Engineer: What is the target?

Analyst: It is the protein component of ribonuclease P, the enzyme that matures transfer RNA, from an Omnitrophica bacterium. The sequence may cover only one domain.

Engineer: The target sequence is: MTKGSFTRKEHLKKNSLIRAVFDKGTPLKAKFITVYILKRKTDTQPNRVAFIIRKRLCDKRAVLRNRFRRVLREAYRRRKHLLSGGHDLIILGATIKKDTKSPVIERELRDVFKKYCKK

The starting design, a 71-residue minibinder, is: NELLDLLYSFEKSKNPQGFFNFAKYIYDNNDDDDDDKTIIKIIKYMRSVVKKNGYSDKVQRAADEALREAQ

The predicted pose of the binder on its target:
Amino acid sequence: MTKGSFTRKEHLKKNSLIRAVFDKGTPLKAKFITVYILKRKTDTQPNRVAFIIRKRLCDKRAVLRNRFRRVLREAYRRRKHLLSGGHDLIILGATIKKDTKSPVIERELRDVFKKYCKK
Amino acid sequence: NELLDLLYSFEKSKNPQGFFNFAKYIYDNNDDDDDDKTIIKIIKYMRSVVKKNGYSDKVQRAADEALREAQ
């Protein structure tokens, strides 16, 4: 099992921090997701991530939005090792569809993280 | 309160596009229908500020997109 853990310390929850990622983060767009990545200064603590699904993509249904969120979270768990610590991230399911599965998103995250690290 | 203060800090932001991305995020993560109406009102207000004060086309498109997506 190559799946990584995902702990409370890895959740980006504070609204001021999320605002900062939108204000100052590097946007990296893929087919189904957009990832915003902000490197924290002088900090190597675990990365923190927020998973965002547009209500419009799920007809404002909370159950469908939570299912999409879980797809993003699963993909992140498997690829988070590609990004060193000290980052705040937003992973936005900008055009995710009902049939989009975690392995598709996992491949997009791999490509995004490799692109971000190569700059 | 804290959320509203953060949203109303638009004039202090040097990245207005970040404000509208954040406003969309708040709307997307809100489960209370009454709070949705308040968030939409704030987005509408800030869109009018952007139009009135001649912000760049990029910012105006971000404002229009945020309102469209919150409906």

What is the site like?

Analyst: It combines hydrophobic side chains with many positive charges. The target's helices supply N15, S16, I18, R19, F22, D23, K55, R56 and R65, its strands Y36, I52 and I53, and its loops R54 and K60. Every structure here is a prediction, and each effect on binding comes from a computed assessment of the interface rather than an experiment.

Engineer: What does F22Y do in the binder's second helix?

Analyst: The variant ranks lower than the start. Binder F22 nestles among target N15, I18, R19 and F22, whereas the tyrosine version cannot be placed reliably on the target. The added hydroxyl may be hard to accommodate in this largely nonpolar contact.

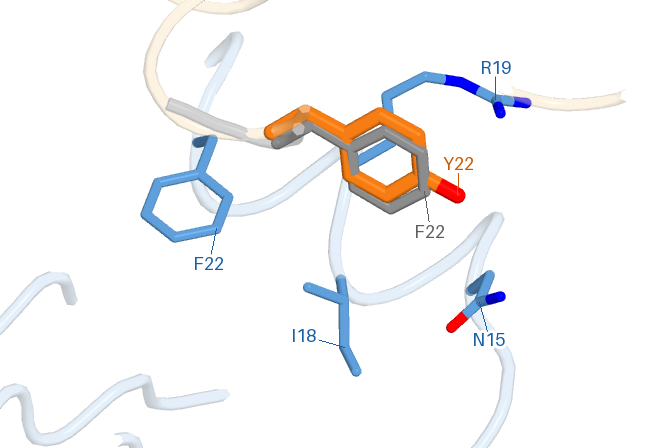
F22Y is shown with target N15, I18, R19 and F22, with the old side chain in gray, the new one in orange and target residues in blue. These views use one predicted model apiece and draw its polar contacts as dashes; only those that persist from model to model count as bonds in the text.

Engineer: How about L6K, in the first helix?

Analyst: It ranks lower, so the start remains the running best. Binder L6 has no consistent target contact at this stage, and the lysine variant's position is uncertain. Contacts do not explain the result, though extra positive charge may suit this basic target poorly.

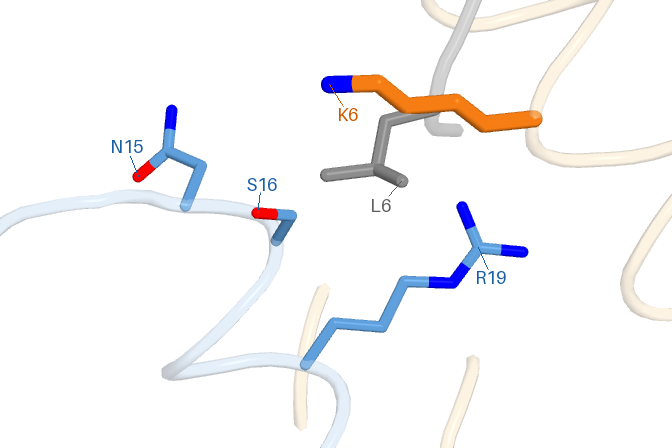
L6K is shown with target N15, S16 and R19.

Engineer: And S13Y, in the loop after that helix?

Analyst: This variant ranks higher and becomes the running best. Serine only grazes target R19 and D23, while tyrosine rests against both, so its larger surface probably helps. The backbones of binder K14 and N15 also gain hydrogen bonds to target D23. In exchange, binder S9 loses its hydrogen bond to target R19, and binder N15 and F19 lose their packing against target D23 and R19, respectively.

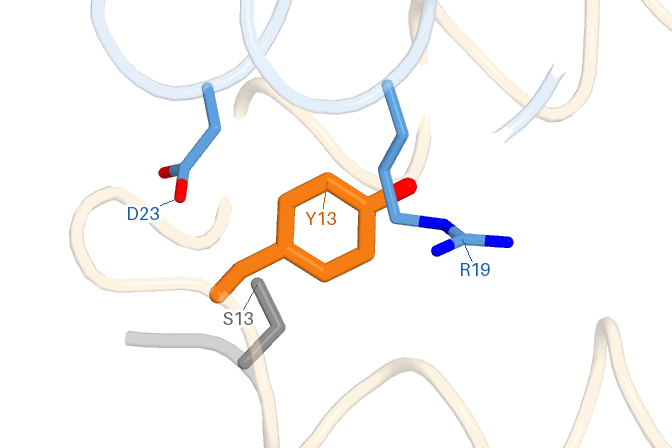
S13Y appears beside target R19 and D23.

Engineer: With Y13 in place, what happens with S9R in the first helix?

Analyst: It ranks far lower than the running best. Binder S9 just brushes target R19, and with arginine no dependable arrangement emerges. A long, positive side chain next to another arginine could cause both crowding and repulsion.

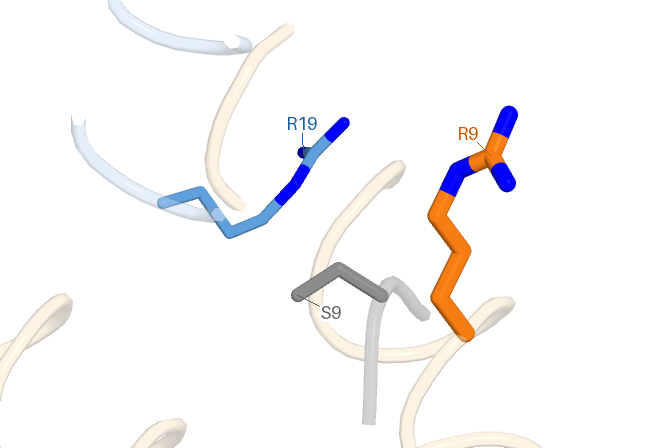
S9R is drawn with target R19.

Engineer: What about K12I, in the loop?

Analyst: It ranks higher, and the running best now carries K12I/S13Y. The lysine hardly reaches target D23, and isoleucine has no lasting contact, so the benefit appears indirect. In the first helix, binder L3 now meets target N15, and binder L6 meets target N15 and S16. Meanwhile binder Y13 leaves target R19 and D23, and binder K14 loses its backbone bond to that aspartate. The replacement may favor a different seating of the helix and loop.

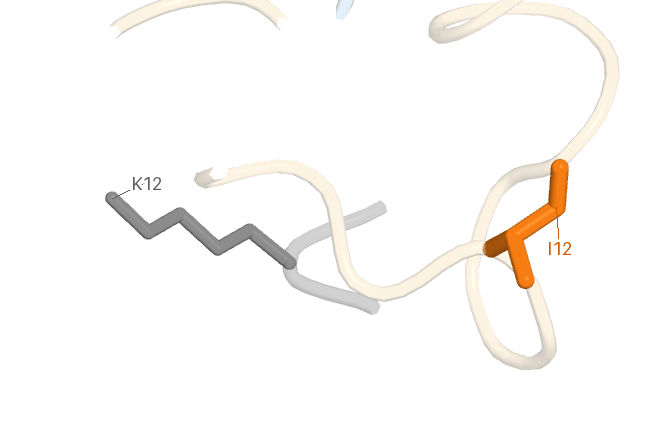
K12I is shown with the old binder laid onto the new pose and no target residue close enough to draw.

Engineer: How does F22Y fare on this background?

Analyst: Here it ranks far lower. Binder F22 lies against target I18, R19 and F22, and tyrosine again leaves the complex poorly defined. That is consistent with a hydroxyl being unwelcome on this patch.

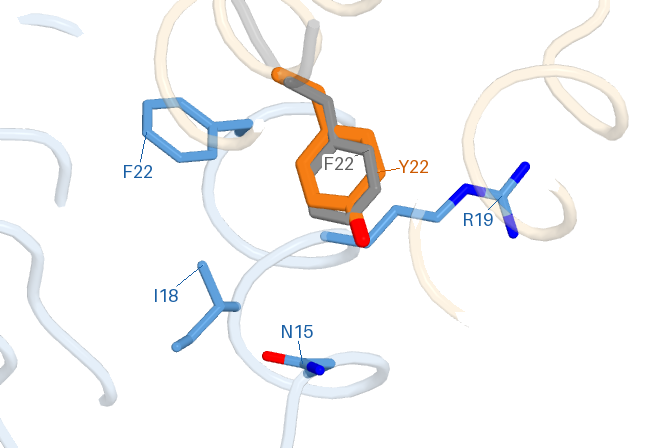
F22Y is drawn among target N15, I18, R19 and F22.

Engineer: What is the result of F19L, in the second helix?

Analyst: The variant ranks far lower. Binder F19 has no persistent target contact in the running best, yet the leucine version has no trustworthy placement. The ring may support the binder's own structure, but the interface contacts cannot establish that.

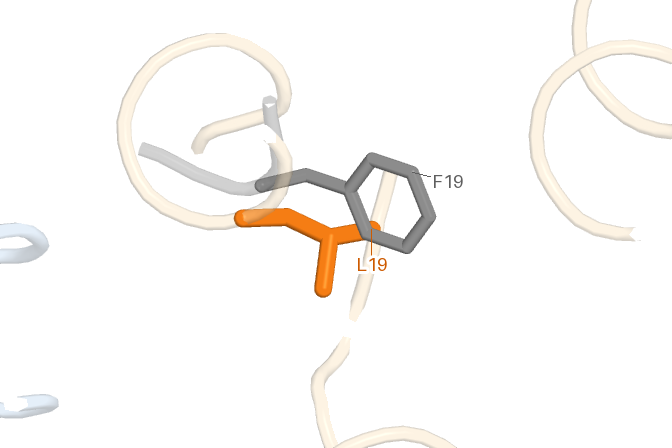
F19L is shown with no target residue near enough to include.

Engineer: And F22N?

Analyst: Asparagine there ranks far lower. It removes the ring that covers target I18, R19 and F22, and the binding geometry becomes uncertain. A small polar amide is probably a poor substitute for that broad hydrophobic surface.

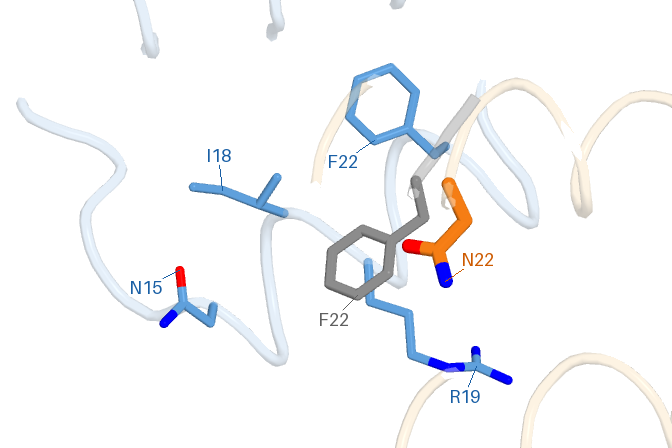
F22N is shown with target N15, I18, R19 and F22, with the variant laid onto the earlier design's pose.

Engineer: What does L3T do near the start of the first helix?

Analyst: It ranks far lower. Leucine leans against target N15, while threonine forms a hydrogen bond to it. Binder Y25 also gains contact with target N15, and binder E69 with target R56, so the contacts alone do not account for the drop. An exposed hydrogen bond competes with water, and threonine offers less nonpolar surface and favors helices less than leucine does.

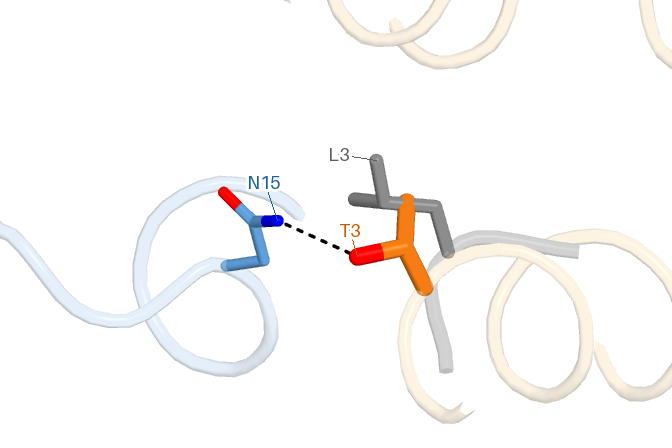
L3T appears next to target N15.

Engineer: How does F10L compare, at the beginning of the loop?

Analyst: This replacement ranks far lower. Binder F10 lies across target R19 and D23, and with leucine the prediction cannot settle on a placement. A flat aromatic ring can lie along an arginine in a way that branched leucine cannot, which may matter here.

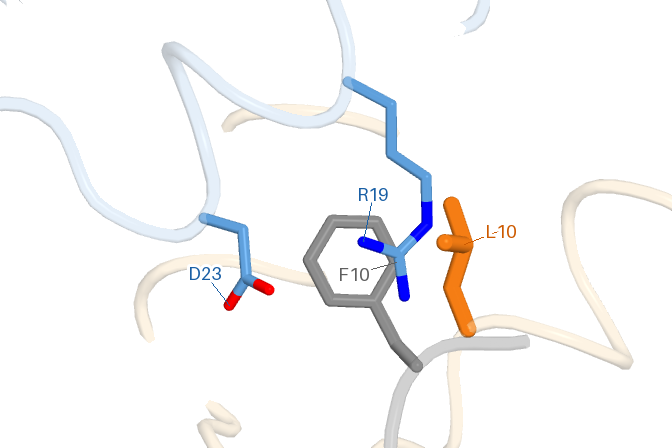
F10L is shown with target R19 and D23, with the variant laid onto the earlier design's pose.

Engineer: What about K24L, in the second helix?

Analyst: It ranks far higher and joins K12I/S13Y in the running best. Binder K24 presses against target R54, bringing like charges together. Leucine keeps the contact without the charge, and binder E69 gains a salt bridge to target R56. Relief of repulsion is the likely reason for the stronger predicted binding.

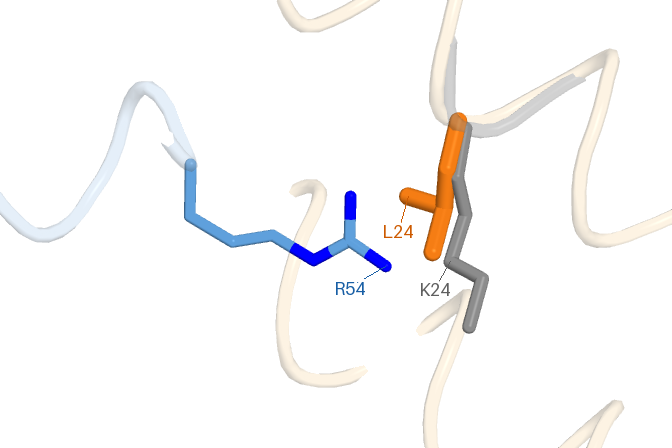
K24L is drawn beside target R54.

Engineer: With L24 present, what does F19L do?

Analyst: It ranks far lower than the new running best. Binder F19 still makes no regular target contact, and leucine only skims target R19 and D23. Binder F22 gains contact with target N15, but binder L3 and L6 lose that residue, and L6 also loses target S16. This suggests that the ring at position 19 helps hold the first helix in place.

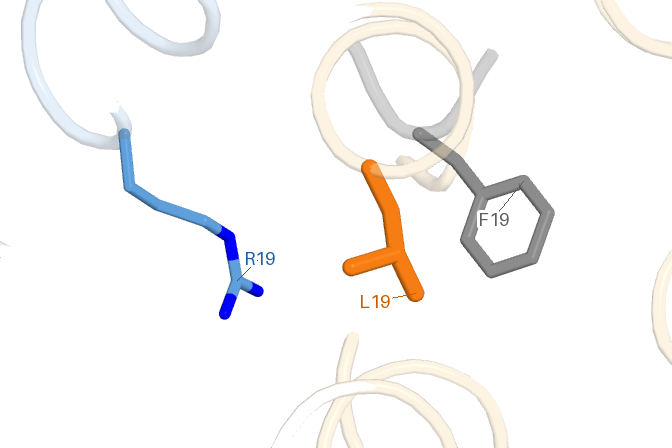
F19L is shown near target R19.

Engineer: And S9R on this background?

Analyst: That variant ranks far lower. Binder S9 now hydrogen bonds to target R19 through both its backbone and its side chain. Arginine keeps only the backbone bond and brings a positive charge close to another. Both arginine variants suggest that a small, neutral side chain suits this spot better.

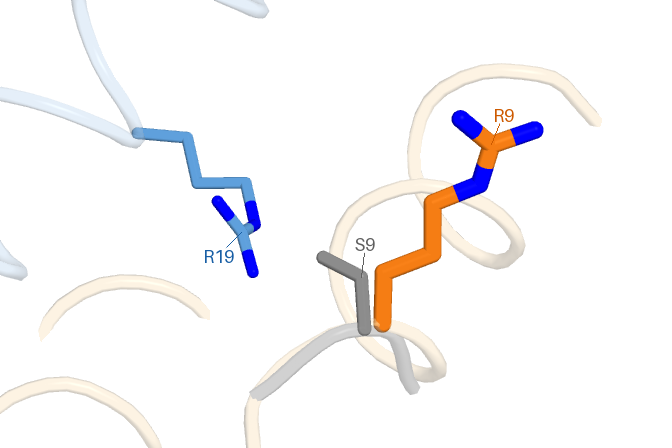
S9R appears with target R19.

Engineer: What happens when F22Y is combined with L24?

Analyst: The result ranks far lower. Phenylalanine contacts target I18, R19 and F22, whereas tyrosine keeps the latter two and trades I18 for target N15. Binder D28 gains contact with target I52, but binder L3 and L6 come away from target N15, and L6 from target S16. The hydroxyl seems to shift the ring off the isoleucine and disturb the first helix's fit.

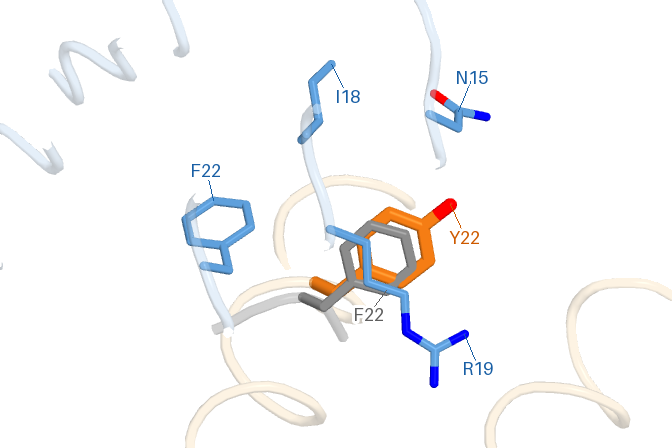
F22Y is shown alongside target N15, I18, R19 and F22.

Engineer: How does N21L do, one position earlier?

Analyst: It ranks lower. Asparagine touches target F22, and leucine keeps that contact while also reaching target Y36. However, the salt bridge between binder D33 and target K60 disappears. That distant loss may outweigh the added hydrophobic contact, though the link between them is unclear.

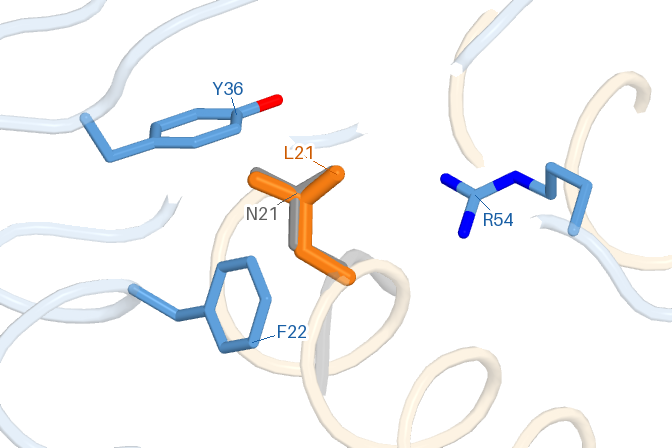
N21L is drawn with target F22, Y36 and R54.

Engineer: What about F10E?

Analyst: Glutamate ranks lower. Although it could in principle pair with target R19, it holds no stable contact, and the ring's coverage of target R19 and D23 is gone. Binder E2 and F22 gain contact with target N15, and binder D28 with target I52, while binder L3 and L6 lose their hold around target N15 and S16. Together with F10L, this points to a preference for the aromatic ring.

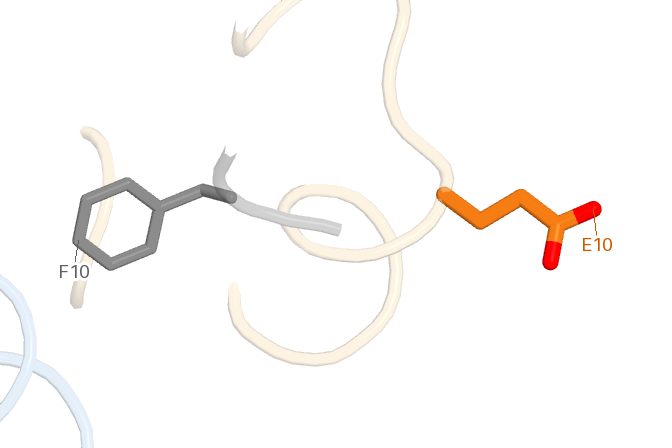
F10E is shown with the old binder laid onto the new pose and no target residue within drawing range.

Engineer: And Y27F, in the second helix?

Analyst: It ranks about level, and the running best stays unchanged. Both residues rest against target K55 and hydrogen bond to it through the binder's backbone. Neither interaction needs the hydroxyl, which probably explains the tie.

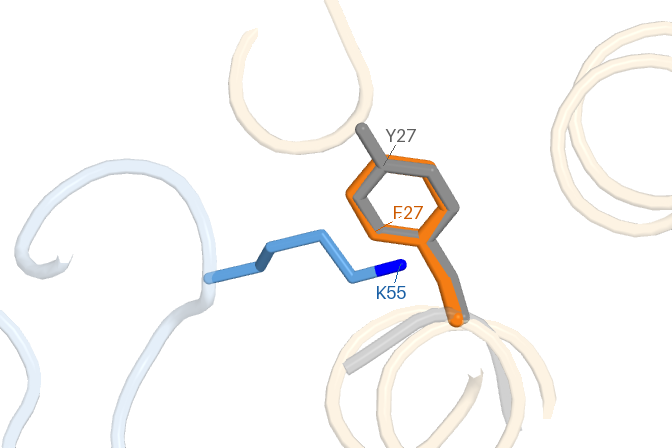
Y27F appears beside target K55.

Engineer: Which design is best overall?

Analyst: The K12I/S13Y/K24L variant ranks far higher than the start, and its interface is predicted with confidence. Its sequence is: NELLDLLYSFEIYKNPQGFFNFALYIYDNNDDDDDDKTIIKIIKYMRSVVKKNGYSDKVQRAADEALREAQ

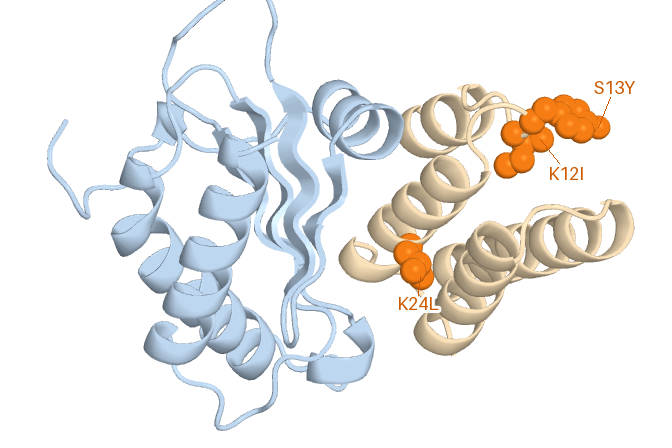
The whole final complex shows the target in pale blue, the binder in pale orange and the side chains that differ from the start as orange spheres.

Engineer: What does this target want from a binder?

Analyst: The predictions favor nonpolar and aromatic cover on one part of the site. Binder F22 and Y25 cover target I18 and F22, with Y25 also reaching target I52. Around target R19, they favor phenylalanine at binder positions 10 and 22 and a small hydrogen-bonding serine at 9. Binder L3 and L6 sit by target N15, and binder N15 hydrogen bonds to target D23. Binder I12, Y13 and F19 are favored despite having no steady contact in the final model, perhaps because they shape the binder.

On the basic part, the predictions favor neutral leucine at binder position 24 beside target R54, and either tyrosine or phenylalanine at 27 against target K55. Binder D28, D33, D36 and E69 form modelled salt bridges with target R54, K60, K55 and R56, respectively, although no variant tests them directly.

The predictions argue against positive charge at binder positions 6, 9 and 24, polar groups at 22, and giving up the rings at 10 and 19. They also disfavor threonine at 3 and leucine at 21, where a new hydrogen bond or extra contact does not bring stronger predicted binding.